# A minibinder against the DNA-binding protein Ner

The target, Ner from Pseudomonadota: MNKKNQQVPLDWHRADIVAALHKRGWSLRGLSVHHGYKTPTALNNALDRKWPKGQKIIADAIGIPPEEIWPSRYGSDFTHSFAHVHK

The starting design, a 72-residue minibinder: SRQELLDELRQMIANGQFDAFERKIDSLGFSEKERNYLEKYQELAQIKADGGDVKEDEIELIFMEVARALLQ

The site on Ner combines helical residues (Thr41, Ala42, Asn45, Pro52, Lys53) with loop residues (Tyr37, Lys38, Thr39, Arg49, Lys50, Trp51), offering positive charges, aromatic rings and small polar groups. The binder lays helix 3 across it, with Glu43, Gln46, Ile47 and Asp50 in contact. Asp19 and Glu22 of binder helix 2 pair with the target's Lys38, while Asp53 and Val54 in a loop and Glu58 in helix 4 meet the target's Arg49 and Lys50.

Every structure and binding effect described here is computed, and however plausible, none is measured. Each mutant is made from the best design so far and compared with it.

## Helix 3 and the loop that follows

The mutant with p.Glu43Met and p.Ile47Glu comes out far behind in the prediction, with no reliable placement on Ner. Binder Glu43 hydrogen-bonds to the target's Thr39, Thr41 and Asn45, a role methionine is poorly equipped for. Binder Ile47 rests against the target's Asn45 and Trp51, where a charge may be hard to bury. Either change could be responsible.

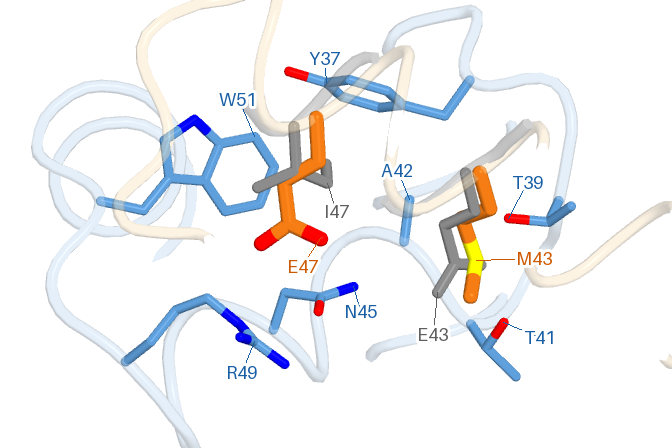
Substitutions p.Glu43Met and p.Ile47Glu overlaid on the earlier pose near Thr39, Thr41, Asn45 and Trp51, with old side chains gray, new ones orange and target residues blue. These views use one predicted model apiece and draw its polar contacts as dashes; the text goes by what most predictions agree on, which may be fewer bonds.

Pairing p.Ile47Tyr with p.Asp50Met also lands far behind, without a dependable pose. Binder Asp50 hydrogen-bonds to the target's Tyr37 and forms a salt bridge with its Lys53. Methionine lacks the necessary carboxylate, and tyrosine may be too bulky for the isoleucine's place.

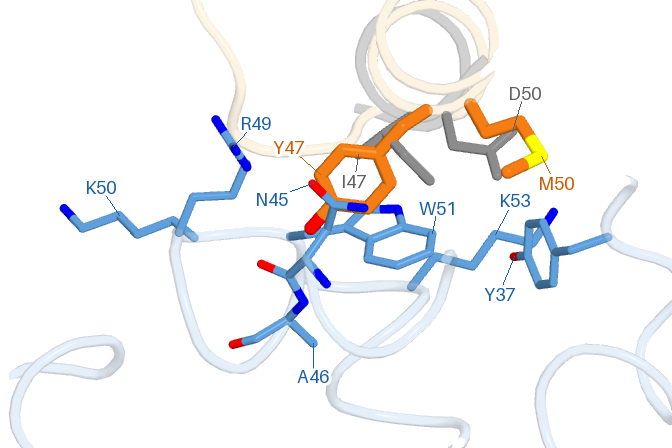
Substitutions p.Ile47Tyr and p.Asp50Met overlaid on the earlier pose near target Tyr37, Asn45, Trp51 and Lys53.

With p.Ser31Thr and p.Asp50Glu, the mutant comes out ahead in the prediction and becomes the best design so far. Binder Glu50 keeps the aspartate's contacts, adds a hydrogen bond to the target's Trp51 and now lies against its Tyr37. The longer reach plausibly helps, though the substitution at loop position 31, which has no lasting contact with Ner, may also contribute.

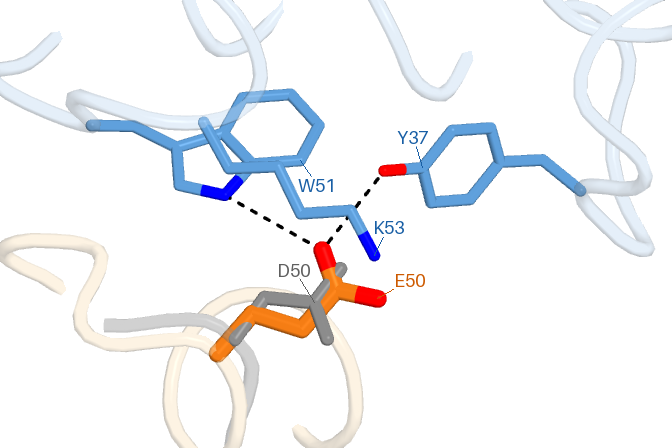
Substitution p.Asp50Glu beside target Tyr37, Trp51 and Lys53.

Next, p.Leu44Gln with p.Asp53Ser falls far behind. Binder Leu44 only grazes the target's Asn45 and Arg49, whereas glutamine hydrogen-bonds to both, and binder Ser53 preserves the backbone hydrogen bond to the target's Lys50. However, binder Glu43 loses the target's Thr41, and binder Val54 loses its Arg49. The new bonds may come at the expense of the surrounding fit.

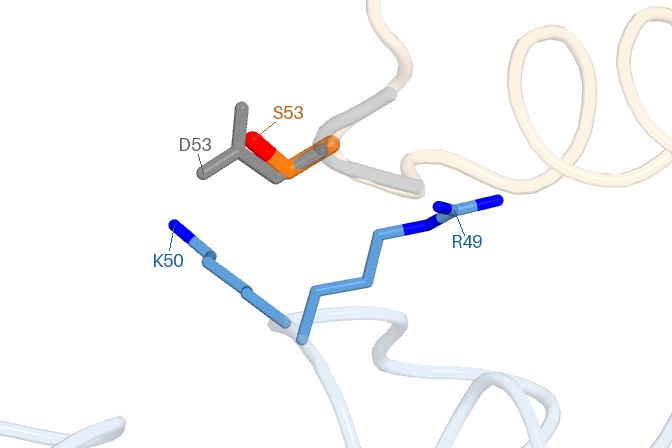
Substitution p.Asp53Ser beside target Arg49 and Lys50.

The combination of p.Ile47Pro and p.Asp53His comes out far behind, and its position on Ner is uncertain. Proline lacks a backbone amide hydrogen and probably distorts helix 3 where it meets the target's Asn45 and Trp51. Histidine also removes a negative charge beside the target's Lys50.

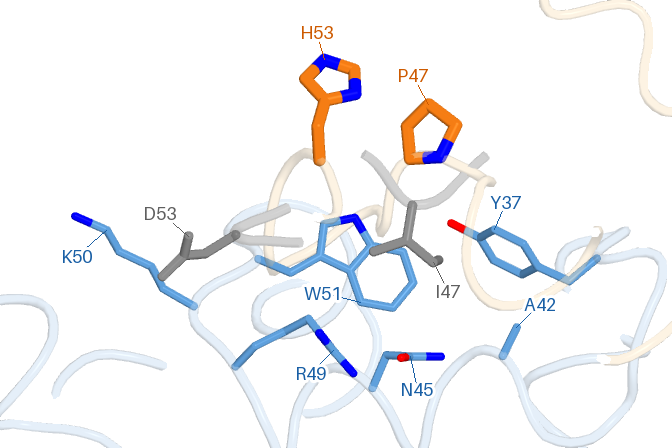
Substitutions p.Ile47Pro and p.Asp53His overlaid on the earlier pose near target Asn45, Lys50 and Trp51.

Substitutions p.Phe18Met and p.Glu50Gln leave the mutant far behind in the prediction, again with no trustworthy pose. Glutamine matches glutamate in size but cannot form a salt bridge with the target's Lys53, which suggests that charge matters. Binder Phe18, in helix 2, has no steady contact with Ner, but replacing it could disturb the fold.

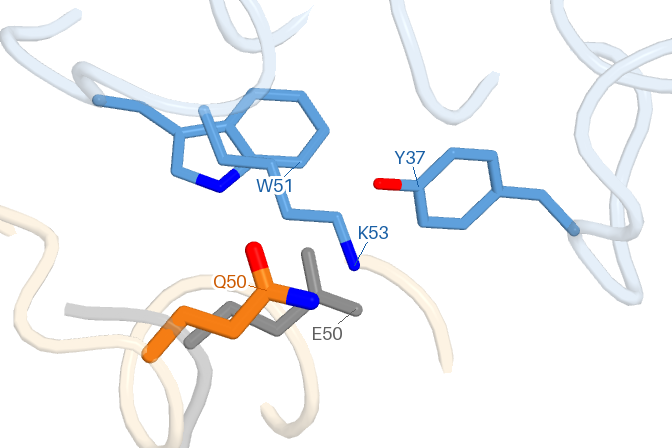
Substitution p.Glu50Gln overlaid on the earlier pose near target Tyr37, Trp51 and Lys53.

## Around the target's Lys38 and Thr39

The mutant carrying p.Glu22Gln and p.Ile47Val comes out ahead, and both substitutions are carried forward. The smaller binder Val47 still nestles against the target's Asn45 and Trp51. Binder Gln22 gives up the salt bridge to the target's Lys38, and binder Glu50 loses its hydrogen bond to the target's Trp51. The contacts do not explain the gain.

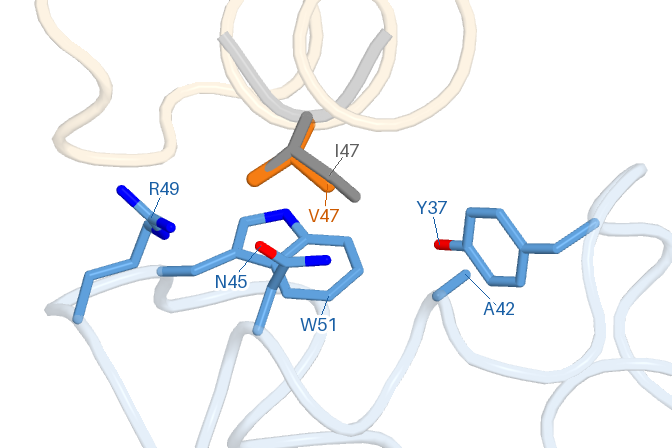
Substitution p.Ile47Val among target Tyr37, Ala42, Asn45, Arg49 and Trp51.

Shortening two helix 3 acids, p.Glu39Asp and p.Glu43Asp, puts the mutant behind. Binder Asp39 sits against the target's Thr39, which glutamate only brushes, and binder Glu50 regains its bond to the target's Trp51. But binder Asp43 no longer hydrogen-bonds to the target's Asn45, probably for lack of reach, and binder Gln42 leaves the target's Lys38.

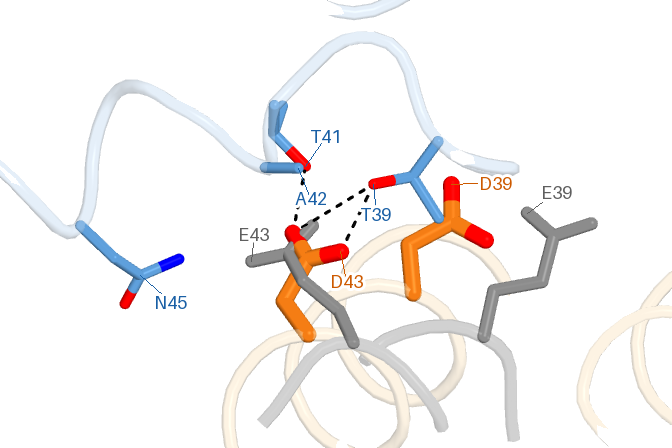
Substitutions p.Glu43Asp and p.Glu39Asp beside target Thr39, Thr41, Ala42 and Asn45.

With p.Gln42Asn and p.Asp53Glu, the prediction comes out about level, and the best design so far stands. Binder Asn42 drops its contact with the target's Lys38 as binder Gln22 closes in on that lysine. Binder Glu53 holds the target's Lys50 as aspartate does, as expected of a hydrogen bond between backbones.

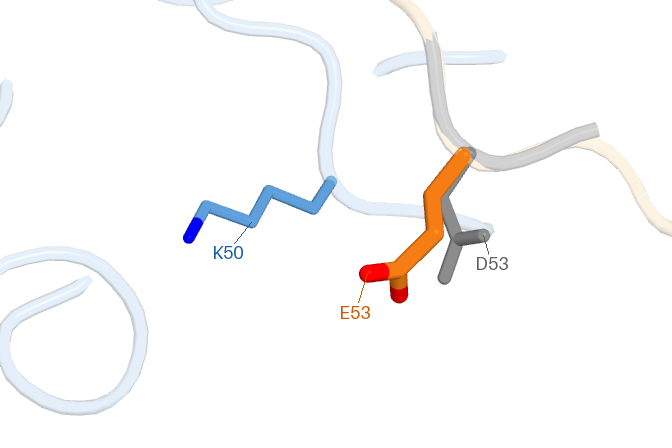
Substitution p.Asp53Glu beside target Lys50.

When p.Asp53Glu is joined by p.Asp19Trp, the mutant drops far behind and cannot be placed with confidence. Since glutamate at binder position 53 appears tolerated, suspicion falls on the tryptophan, which replaces a salt bridge to the target's Lys38 with a bulky, neutral ring system.

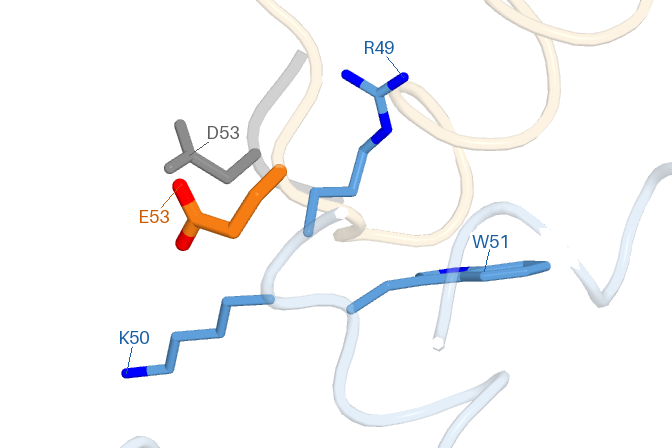
Substitution p.Asp53Glu overlaid on the earlier pose near target Arg49, Lys50 and Trp51.

Combining p.Glu43Ile with p.Asp53Glu likewise comes out far behind. Binder Ile43 touches the target's Tyr37, Thr39 and Ala42 but forfeits the glutamate's hydrogen bonds, the likely cost, since binder Glu53 again holds the target's Lys50. Among other shifts, binder Asp19 loses its salt bridge and binder Val54 leaves the target's Arg49.

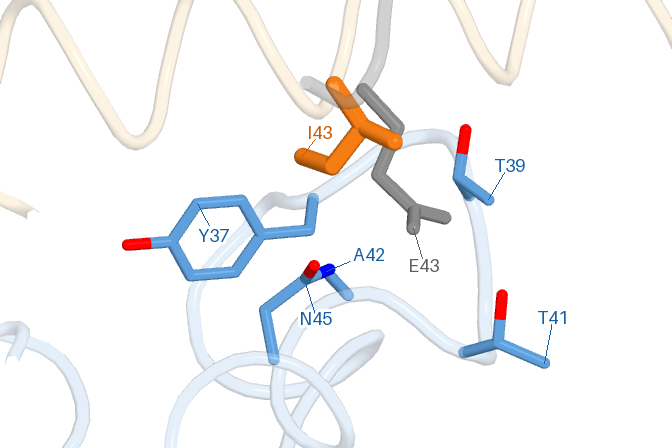
Substitution p.Glu43Ile among target Tyr37, Thr39, Thr41, Ala42 and Asn45.

The pair p.Glu39Val and p.Glu58Asp comes out behind in the prediction. Binder Val39 makes closer contact with the target's Thr39, but binder Asp58 loses the salt bridge to its Arg49. Aspartate is probably too short to span that gap from helix 4.

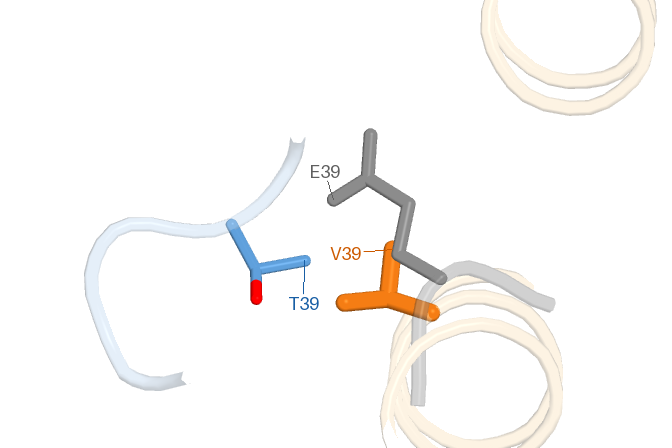
Substitution p.Glu39Val beside target Thr39.

## Helix 3 and the basic patch at Arg49 and Lys53

Introducing p.Leu44His and p.Glu50Tyr sends the mutant far behind, with no convincing pose. Tyrosine cannot replace the charge pairing with the target's Lys53 and may crowd its Tyr37 and Trp51. Histidine meanwhile puts a polar ring where leucine skims the target's Asn45 and Arg49.

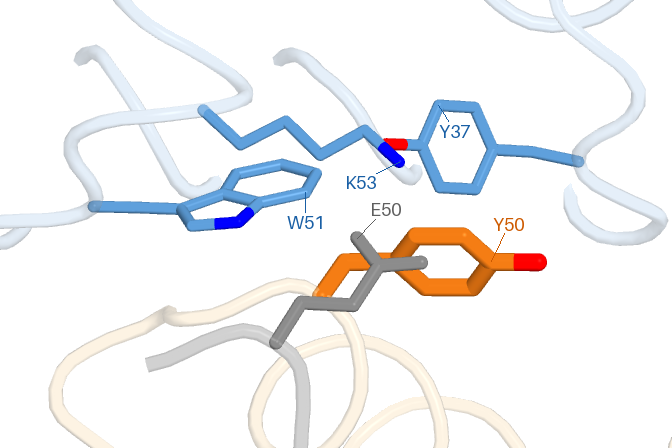
Substitution p.Glu50Tyr beside target Tyr37, Trp51 and Lys53.

Two charge reversals, p.Glu39Lys and p.Glu50Lys, also come out far behind and leave the pose unresolved. Binder Lys50 would face the target's Lys53, presumably turning attraction into repulsion, and binder Lys39 brings more positive charge to an already basic site.

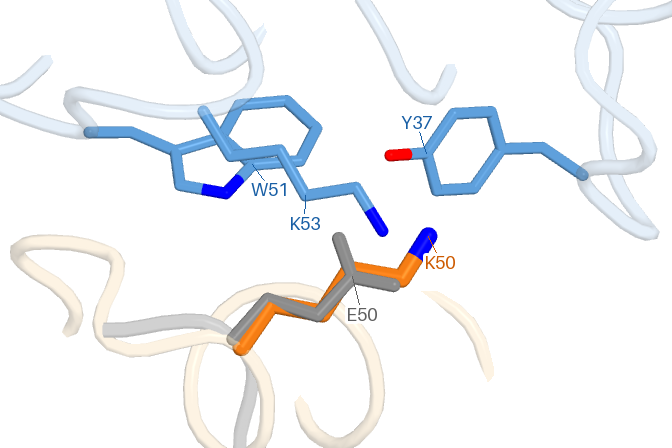
Substitution p.Glu50Lys overlaid on the earlier pose near target Tyr37, Trp51 and Lys53.

For p.Glu39Asp with p.Ile62Gln, the prediction comes out ahead, giving a new best design so far. Binder Asp39 settles against the target's Thr39, binder Glu43 adds a hydrogen bond to the backbone of its Ala42, and binder Gln22 rests on its Lys38. Position 62, in helix 4, makes no steady contact but may contribute indirectly. The result suggests that p.Glu43Asp was the liability in the earlier mutant containing p.Glu39Asp.

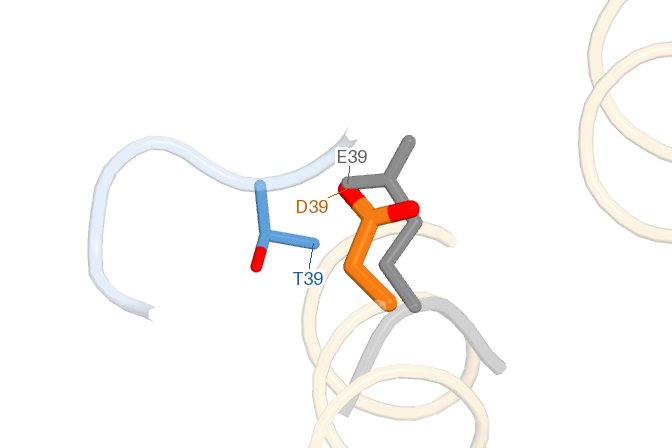
Substitution p.Glu39Asp beside target Thr39.

The reversion p.Asp39Glu, together with p.Val47Gly, falls far behind and yields no reliable pose. Glutamate at binder position 39 is compatible with earlier poses, so glycine is the likelier cause. It removes the side chain lying against the target's Asn45 and Trp51, and it tends to destabilize helices.

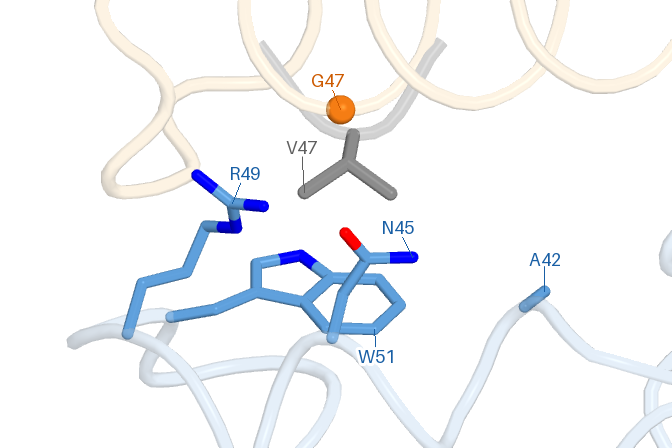
Substitution p.Val47Gly overlaid on the earlier pose near target Ala42, Asn45, Arg49 and Trp51.

A mutant with p.Val54Asp and p.Glu58Arg comes out far behind in the prediction. Binder Asp54 gains a salt bridge to the target's Arg49, but binder Arg58 loses one and sets a positive charge close to that same arginine. The new pairing apparently fails to offset the repulsion.

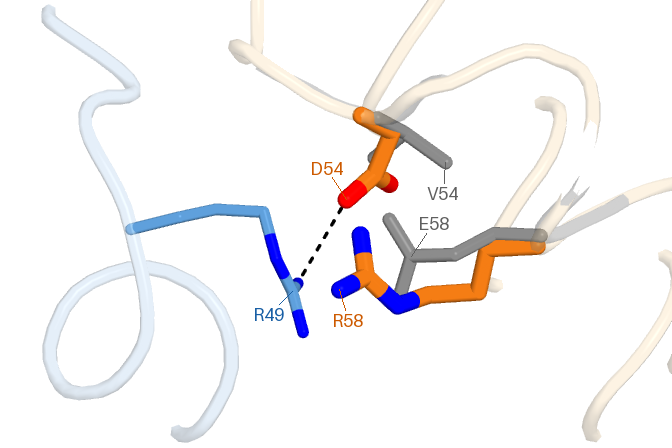
Substitutions p.Val54Asp and p.Glu58Arg beside target Arg49.

Together, p.Glu43Asp and p.Glu50Ala put the mutant far behind, and the binder adopts a different pose. Binder Asp43 abandons its usual partners for the target's Tyr37, Trp51 and Lys53, while binder Ala50 merely brushes the target's Arg49. That another acid moves into the place Glu50 vacates suggests that this patch strongly favors a carboxylate.

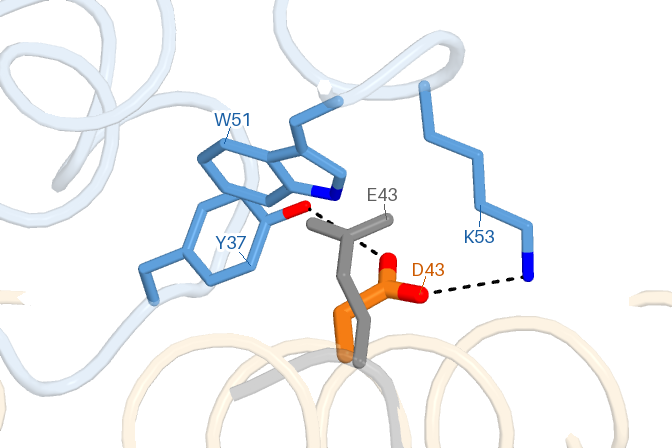
Substitution p.Glu43Asp near target Tyr37, Trp51 and Lys53, with the old binder overlaid on the new pose.

The mutant with p.Gln42Phe and p.Glu43Ile comes out behind. Binder Phe42 only skims the target's Thr39, and binder Ile43 stays against its Thr39 and Ala42 without hydrogen bonds. Binder Asp19 and Asp39 also lose their hold on the target's Lys38 and Thr39, respectively. Nonpolar contact again seems a poor exchange for the glutamate's bonds.

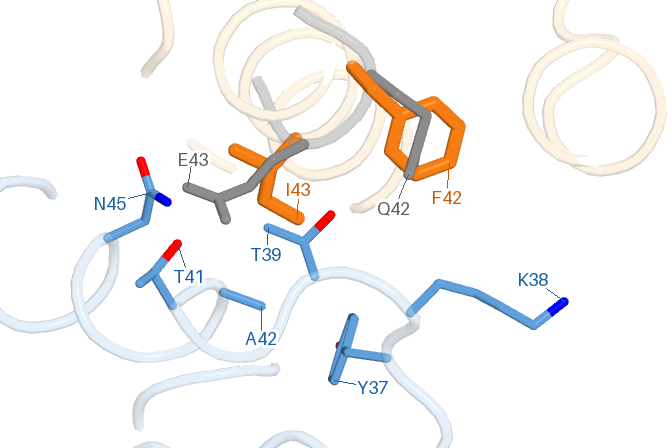
Substitutions p.Glu43Ile and p.Gln42Phe among target Tyr37, Lys38, Thr39, Thr41, Ala42 and Asn45.

## The interface as a whole

The best design overall carries p.Glu22Gln, p.Ser31Thr, p.Glu39Asp, p.Ile47Val, p.Asp50Glu and p.Ile62Gln. It comes out far ahead of the starting design in the prediction, with a confidently modelled interface.

Its sequence: SRQELLDELRQMIANGQFDAFQRKIDSLGFTEKERNYLDKYQELAQVKAEGGDVKEDEIELQFMEVARALLQ

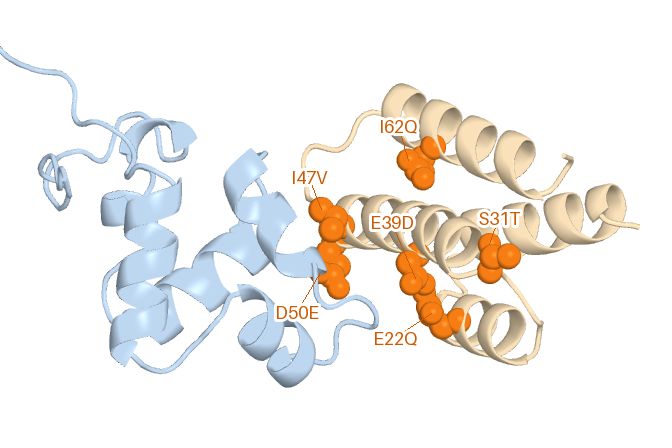
The whole complex, with Ner pale blue, the binder pale orange and side chains that differ from the start as orange spheres.

Because the substitutions come in pairs, individual preferences remain inferences. The predictions favor a helix 3 anchored by glutamates. Binder Glu43 has the length and polarity to hydrogen-bond with the target's Thr39, Thr41, Asn45 and Ala42 backbone, while binder Glu50 reaches its Tyr37, Trp51 and Lys53. Between them, position 47 suits a compact, branched hydrophobic residue such as valine against the target's Asn45 and Trp51, and binder Gln46 lies along its Tyr37.

At the edges, the predictions favor binder Asp19 opposite the target's Lys38, Asp39 against its Thr39, and the long Glu58, with Val54, at its Arg49. Binder position 22 can do without a charge. Position 53 bonds to the target's Lys50 through the backbone and appears to accept either acid.

The changes to avoid, on these predictions, are shortening the acids at binder positions 43 and 58, removing the negative charge at 19, 43 or 50, and setting positive charges opposite the target's Arg49 or Lys53. Mutants with glycine, proline, tyrosine or glutamate at position 47, or with glutamine or histidine in place of Leu44, are also disfavored.